Scientist: This site on a LuxR-family transcriptional regulatory protein from Enterobacterales mixes oily side chains and exposed backbone with lysines and arginines. How does a minibinder cover the greasy parts while satisfying the polar ones?

The target is: MDEKNKPLNAKKLIVESLNSLPLISIMEYSNEPWVIRDCESRYVYVNQAGLDFLSLPADFDIEGRLDNECPADWAEFAEQYQANDRKAEKSGKRVAIISTHFYGRDKVLEPYYLPRFPIYNKVGECIGTLTNASKLNFISLSQYIGRRSPSVLTLTPPTDLFNEKELEIIFFILQPMTSKMVAKRLSLSHRTIENKLRLIYEKSGVRTINMFREYCGHLGLDLYIPPKFVKPCVQS

The starting binder is: MSEENKEKLEKIVEKFNEKLENLDEDDEEKIKQAIAEFKKEIKELIIEDPSELIAHENEYGIQLYFEKGVLFIPVPINLEVERI

Predicted complex (target, then binder):
């Protein structure tokens, strides 16, 4: 075999050969979502972790598609994702958004950090963007104020003792809000909220708000946030 | 986020929570004023360091990017919240 037929980078890794390194092989082995779009925001490459993250059917061919052409719930925000691509290309810098939506194979409501890294050819022309998606956590502000590490919030109730409406009331009472504020917040009468609170306290075996706060702390209810309050959105 | 800006955020949130705790829950106008002041202070912090605070608002609260997480700050009344 003569030198002209050898694959580039087959025998030696040097700085000059990094420009020809098949980046795709690195991304294929990553457990993290990797996405490349062209300058029209059409998908060029998505690794397997990226396909899983995007909640796409196994037989869907994403190559050449726009976000709004994808059969997934997050596609409703295609314009916001594409606007972020344009910002990154125009600025020549990494530009990020946070997208909260139903992601993954289980379609769990989660916030993701989605940076856009503009990609340039040898002559300095933008040819697309690269994204490496990172999962974020919802965190509690109240523990930050106490100079503690922020506690991770869960969207899954730690107990099945309370129904969805009771959990919503519990969330606001722990912020803290009065029953009048909770009633206004949930568009219910003040009497309805007081009746529901009586039942909540009875289920909990407590008689006072202070005892209820302690009860919730022991169960981790103070770390629960109802999914209703953290709707799908894009933060930019 | 710089340590200085973390302290500013902490003070803004503490001030907001203390103000809400001391307000009459029936005084909706003062509650709206407290929320508006809080939003203004958050907006000024974002302008000072816009690369570190990504925010979103809905009818239930404000979401802020902070220390690789999303802080959810609930608002006590059902108002349309201005974008930060």
């Amino acid at each position: 075999m003569d030198e002209k037929n050898k694959p580039l980078n087959a025998k030696k890794l040097i700085v000059e050969s990094l420009n020809s390194l098949p980046l795709i092989s690195i991304m294929e082995y990553s457990n993290e979502p990797w996405v490349i779009r062209d300058c029209e925001s059409r998908y060029v490459y998505v690794n397997q972790a990226g396909l899983d993250f995007l909640s796409l059917p196994a037989d869907f061919d994403i190559e050449g598609r726009l976000d709004n052409e994808c059969p997934a719930d997050w596609a409703e925000f295609a314009e916001q994702y594409q606007a972020n691509d344009r910002k990154a290309e125009k600025s020549g810098k990494r530009v990020a958004i946070i997208s909260t939506h139903f992601y993954g194979r289980d379609k769990v409501l989660e916030p993701y950090y989605l940076p856009r890294f503009p990609i340039y050819n040898k002559v300095g022309e933008c040819i697309g963007t690269l994204t490496n998606a990172s999962k974020l956590n919802f965190i509690s502000l109240s523990q930050y104020i106490g100079r503690r590490s922020p506690s991770v919030l869960t969207l899954t109730p730690p107990t099945d003792l309370f129904n969805e409406k009771e959990l919503e009331i519990i969330f606001f009472i722990l912020q803290p809000m009065t029953s009048k504020m909770v009633a206004k917040r949930l568009s219910l009468s003040h009497r309805t909220i007081e009746n529901k609170l009586r039942l909540i306290y009875e289920k909990s075996g407590v008689r006072t708000i202070n005892m209820f706060r302690e009860y919730c702390g022991h169960l981790g209810l103070d770390l629960y946030i109802p999914p209703k309050f953290v709707k799908p959105c894009v933060q930019s | 986020m710089s340590e200085e800006n973390k302290e500013k955020l902490e003070k803004i949130v503490e001030k907001f929570n203390e103000k809400l705790e001391n307000l009459d829950e029936d005084d909706e106008e003062k509650i709206k004023q407290a929320i508006a002041e809080f939003k203004k202070e958050i907006k000024e912090l974002i302008i000072e360091d816009p690369s570190e605070l990504i925010a979103h608002e809905n009818e239930y609260g404000i979401q802020l990017y902070f220390e690789k997480g999303v802080l959810f700050i609930p608002v006590p009344i059902n108002l349309e919240v201005e974008r930060i």

Colleague: We can compare mutations, building each candidate on the best design so far, the reference. All structures and binding changes here come from a model's assessment of the interface, not from measurement. The binder has 84 residues, so any higher residue number belongs to the target.

Scientist: What about F72Y, in the binder's third strand, with R83T near its end?

Colleague: Predicted affinity is far lower. Phe72 packs against the target's Phe171, Ile225, Phe229 and Val230, while Arg83 has no steady partner. The candidate has no reliable placement. A hydroxyl may suit those oily surroundings poorly, but the mutations aren't separated.

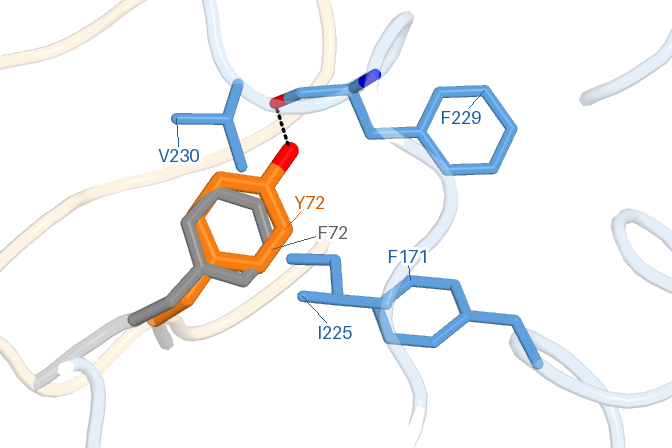
F72Y beside target Phe171, Ile225, Phe229 and Val230, with the old side chain gray, the new orange and target residues blue. The close-ups each come from a single predicted structure, whose polar contacts are dashed; the text goes by what most predictions agree on, which may be fewer bonds.

Scientist: And V13Y in the first helix, with G69I in the third strand?

Colleague: Predicted binding is about the same. Tyr13 keeps valine's contacts with target Leu141 and Ile145 and adds Ser142. Ile69 rests on Ile139 and Tyr144, where glycine only grazed the target. Binder Glu10 and Glu14 lose their packing, perhaps offsetting the gains.

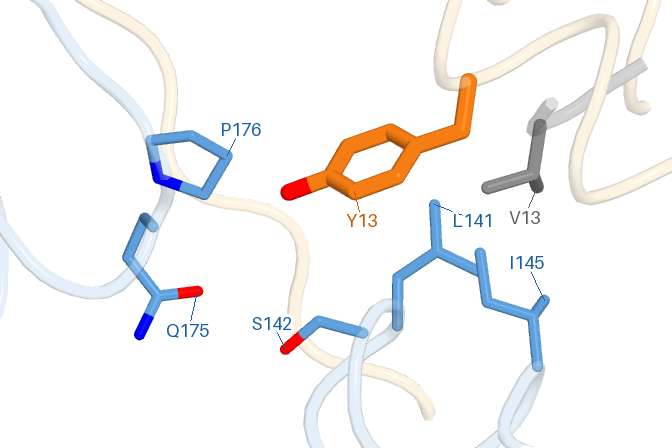
V13Y with target Leu141, Ser142 and Ile145.

Scientist: How do H56M and L64T, in the first and second strands, fare?

Colleague: The calculation strongly disfavors them. His56 lies against target Cys233 and Gln235, and Leu64 brushes Gln235. With no dependable model of the new complex, I can't say which change matters.

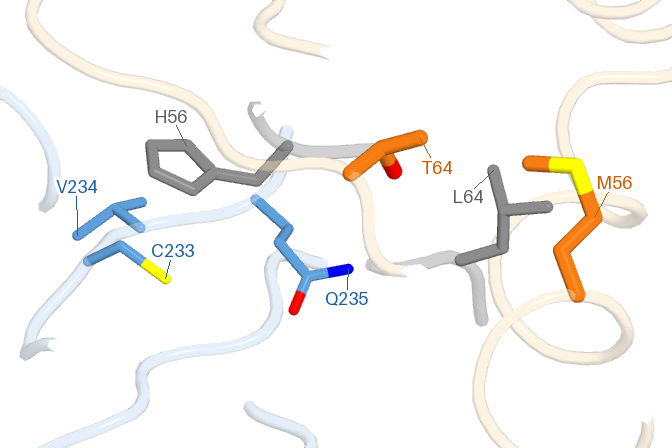
H56M and L64T, overlaid on the reference pose, near target Cys233, Val234 and Gln235.

Scientist: Suppose Leu64 changes differently, L64H, alongside I73L in the third strand?

Colleague: That is predicted to diminish binding greatly. Ile73 packs on target Leu141 in the reference, but the candidate's position is uncertain. Both replacements for Leu64 are more polar and might unsettle the binder's fold, though neither appears alone.

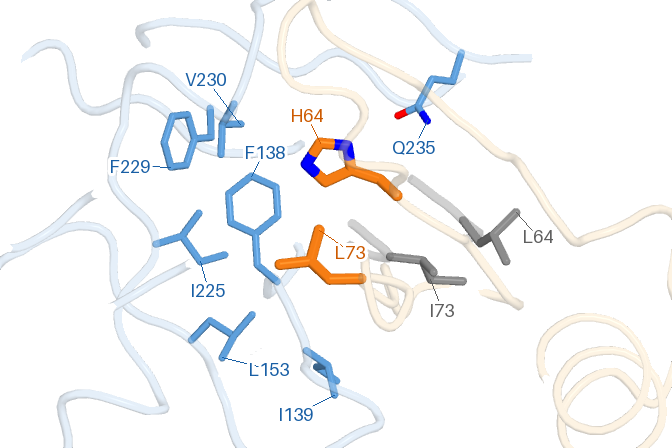
I73L and L64H with target residues including Phe138, Ile139 and Gln235.

Scientist: What does the loop mutation S51E do?

Colleague: Predicted affinity is probably lower. Neither serine nor glutamate steadily touches the target here, so local contacts don't explain it. Elsewhere, binder Ile54 leaves Ile98, and the first helix exchanges some contacts.

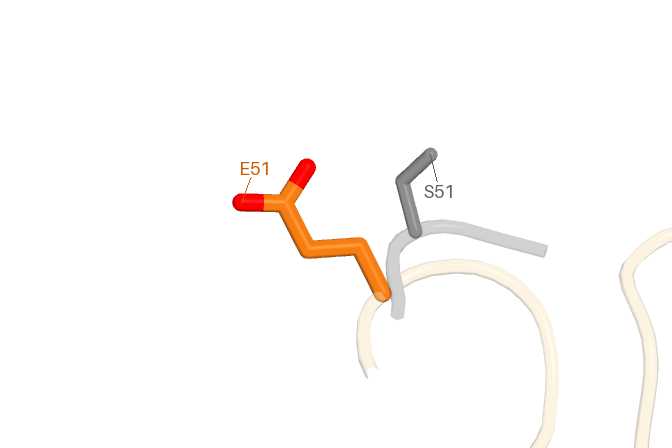
S51E, with no target residue close enough to draw.

Scientist: And E10K in the first helix, with Y60K in a loop?

Colleague: The pair is heavily disfavored by the calculation. Glu10 packs on target Tyr144, and Tyr60 lies among Arg185, Lys228, Phe229 and Lys231. No convincing binding arrangement emerges. Lys60 would replace a ring with a positive charge amid positive neighbours, a plausible cause, though Lys10 could contribute.

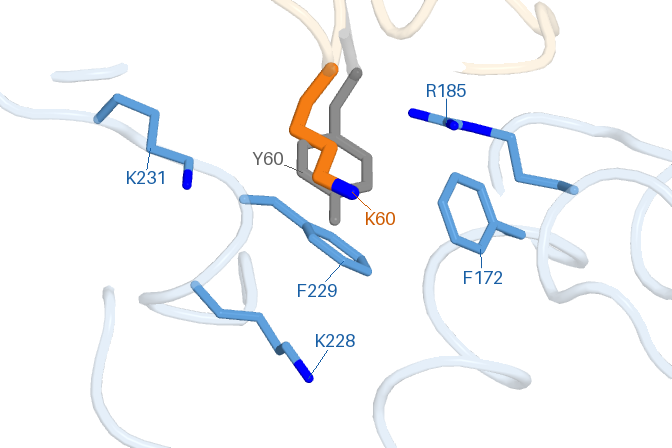
Y60K among target Arg185, Lys228, Phe229 and Lys231.

Scientist: What about E25Y in a loop and L71F in the third strand?

Colleague: They leave predicted affinity essentially unchanged. Tyr25 retains glutamate's packing on target Lys180 and Met181 but drops Thr178. Phe71 adds Tyr144 to leucine's partners, Ile139 and Leu141. Binder Asp26 loses its salt bridge to Lys180, so gains and losses may cancel.

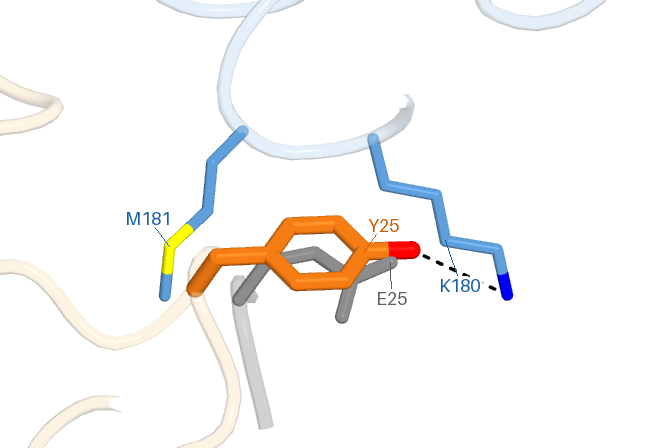
E25Y near target Lys180 and Met181, with the old binder overlaid on the new pose.

Scientist: How about two loop mutations, V75T and R83K?

Colleague: These are predicted to boost binding, and this candidate becomes the reference. Thr75 keeps valine's backbone hydrogen bond to target Arg185, and residue 83 still lacks a steady partner. Binder Leu71 gains Ser140 and Pro74 gains Phe171, suggesting a subtle resettling, but neither mutation can be credited individually.

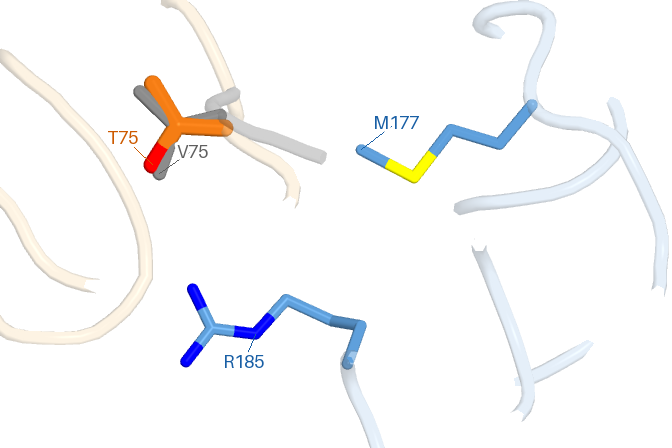
V75T beside target Met177 and Arg185.

Scientist: What happens with I73G and P74K, neighbours in the third strand?

Colleague: Predicted affinity falls steeply. In this reference Ile73 has no steady target contact, while Pro74 nestles against Phe171, Phe172, Gln175 and Met177. The model can't place the candidate confidently. Glycine may loosen the strand, and lysine may fit proline's largely nonpolar surroundings badly.

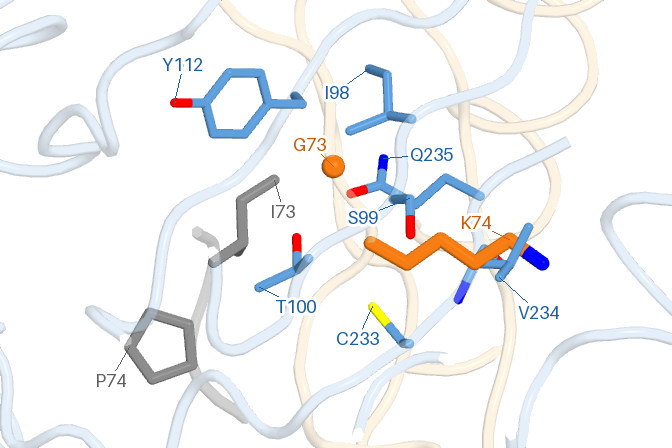
P74K and I73G, overlaid on the reference pose, with target residues including Ile98, Tyr112 and Val234.

Scientist: And E28D in the second helix, with Y60F?

Colleague: The calculation disfavors this candidate. The shorter Asp28 preserves the salt bridge to target Lys184 but loses glutamate's packing against it. Phe60 stays on Lys228, Phe229 and Lys231 but loses Arg185. Hydrogen bonds to Gln235 also disappear. Even conservative changes may sacrifice useful reach, although either could be responsible.

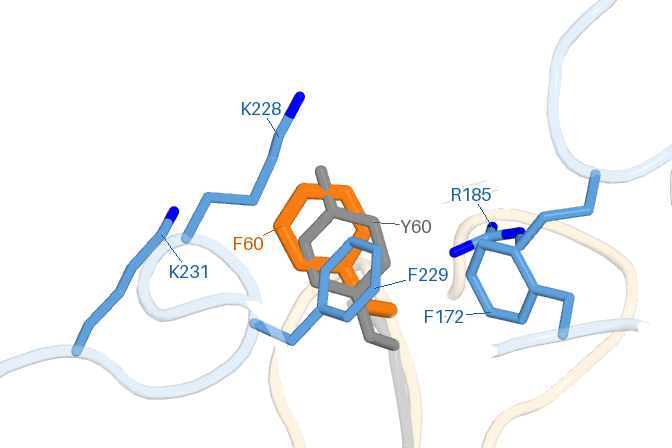
Y60F among target Arg185, Lys228, Phe229 and Lys231.

Scientist: What does N17L do in the first helix?

Colleague: Predicted affinity is much higher, making this the new reference. Asn17 has no steady target contact, whereas Leu17 packs on Leu141, Ile145 and Pro176. Its branched hydrocarbon probably shields this oily patch from water in a way that a polar amide can't. Binder Glu10 also gains a backbone hydrogen bond to Tyr144.

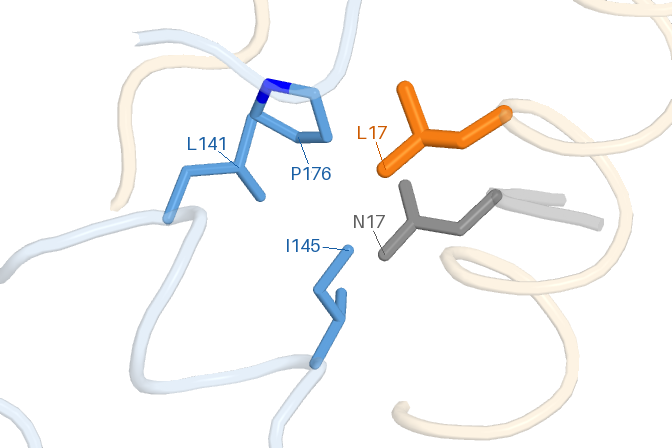
N17L with target Leu141, Ile145 and Pro176.

Scientist: And L17A at that same position?

Colleague: It is predicted to diminish binding sharply. Alanine only skims target Ile145, losing Leu141 and Pro176, and binder Glu28 loses its salt bridge to Lys184. Together with asparagine, this suggests the position needs both nonpolar character and enough length. Leu17 stays.

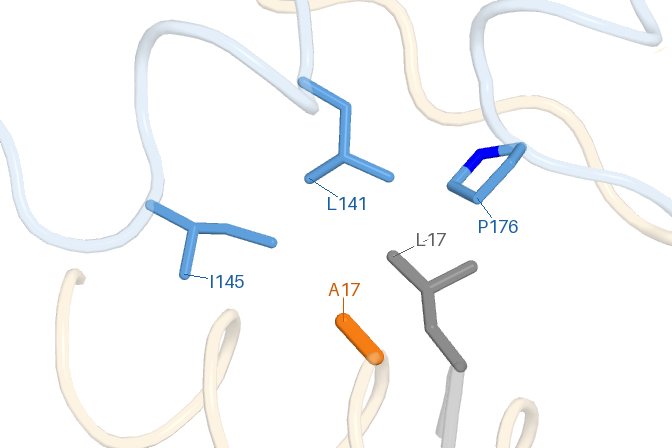
L17A with target Leu141, Ile145 and Pro176.

Scientist: What about E10K combined with F72R?

Colleague: Here predicted affinity is far lower. Lys10 still packs on target Tyr144 but lacks the backbone hydrogen bond. Arg72 makes only glancing contacts where phenylalanine packed against Phe171, Ile225 and Phe229. Burying charge is costly, and tyrosine's earlier result also fits a dislike of polarity here, but both come with a second mutation.

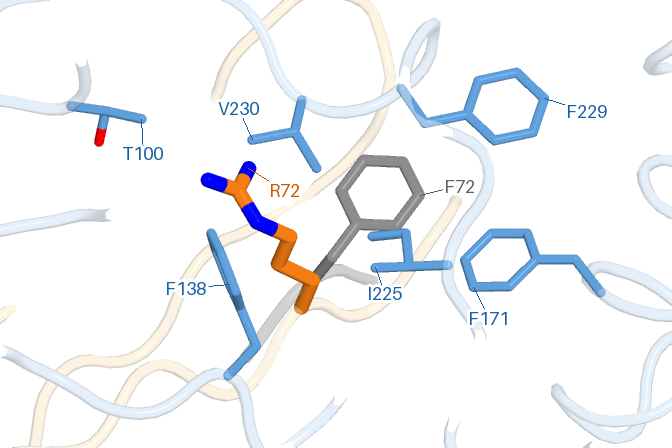
F72R near target Phe171, Ile225, Phe229 and Val230.

Scientist: How do E57S in the first strand and G69K in the third fare?

Colleague: The calculation favors them, and both carry into the new reference. Residue 57 has no steady target contact either way. Lys69 packs on Ile139, which glycine only grazed, and binder Lys83 gains a hydrogen bond to the backbone of Ser236. Lysine's hydrocarbon stem may help, but Ile69 also reaches Ile139 in a candidate with no predicted gain, so the cause stays open.

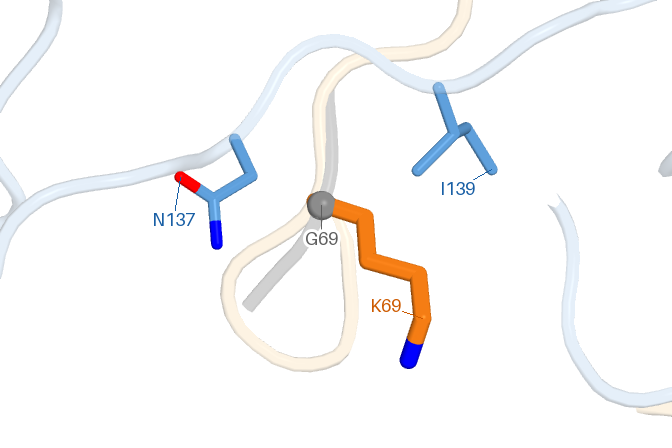
G69K beside target Asn137 and Ile139.

Scientist: And the charge reversal E21K, in the first helix?

Colleague: Predicted binding hardly moves. Lys21 keeps glutamate's contact with target Thr178 and adds Pro176, while binder Glu14 gains a salt bridge to Arg147. The position seems to accept either charge, and the reference keeps glutamate.

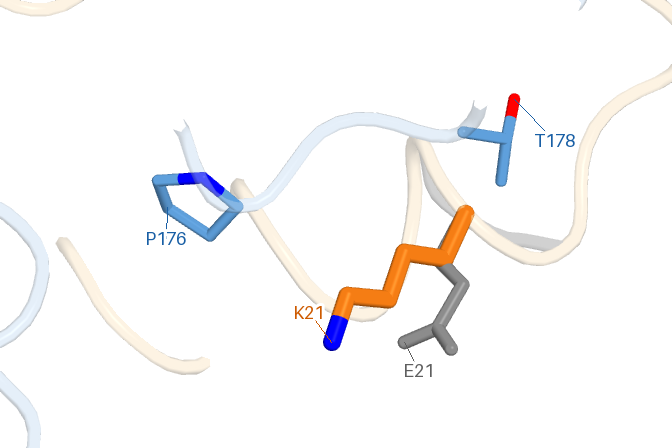
E21K beside target Pro176 and Thr178.

Scientist: What about E25P with S51E, both in loops?

Colleague: The calculation rates this about level with the reference. Pro25 holds target Lys180 and Met181 but loses Lys184. Glu51 now forms a salt bridge with Arg94, which serine scarcely touches. An exposed ion pair competes with water and may add little, or the proline may offset it.

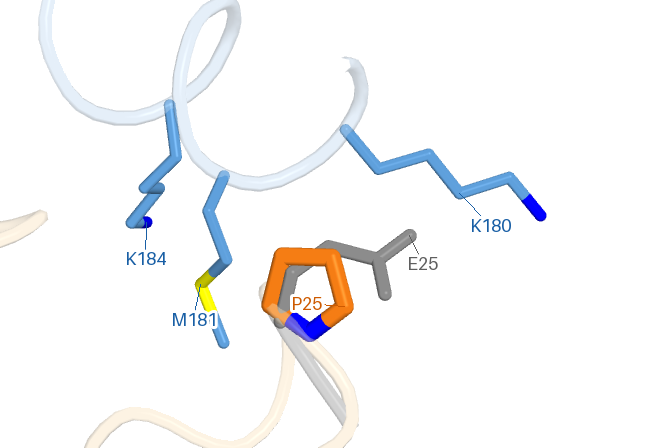
E25P near target Lys180, Met181 and Lys184.

Scientist: Which design comes out best overall?

Colleague: The one carrying N17L, E57S, G69K, V75T and R83K. Its predicted affinity is far above the start's, and its interface is modelled confidently, though real binding remains unknown.

Its sequence is: MSEENKEKLEKIVEKFLEKLENLDEDDEEKIKQAIAEFKKEIKELIIEDPSELIAHSNEYGIQLYFEKKVLFIPTPINLEVEKI

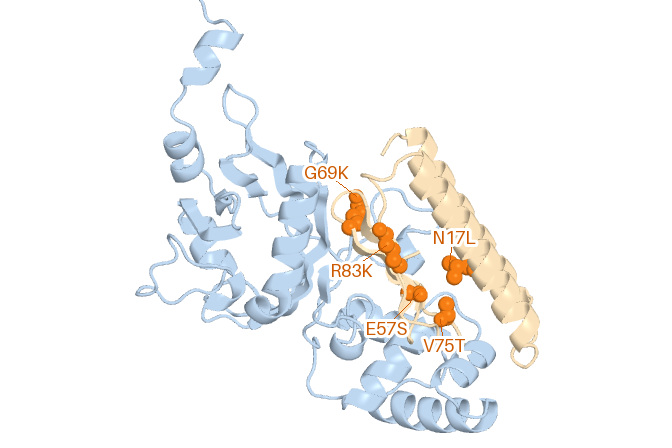
The final complex, with the target pale blue, the binder pale orange and side chains that differ from the start as orange spheres.

Scientist: So what does this target want from a binder?

Colleague: The predictions most clearly favor a sizeable nonpolar side chain at binder position 17, with leucine covering target Leu141, Ile145 and Pro176. The third strand supplies a hydrophobic centre: Val70 pairs its backbone with Asn137 and Ile139, Leu71 lies on Ile139 and Leu141, Phe72 meets Phe171, Ile225 and Phe229, and Pro74 meets Phe172 and Met177.

Around that, the favored design keeps Tyr60 against Lys228 and Phe229, acidic Glu28 and Glu59 opposite Lys184 and Lys231, and backbone hydrogen bonds from residues 75 to 77 to Arg185. Positions 21 and 25 appear tolerant.

The predictions argue against shrinking Leu17 and, less certainly because those mutations come in pairs, against polar replacements at 64 and 72 or lysine at 60 and 74. Extra bulk or an extra salt bridge doesn't by itself ensure higher predicted affinity.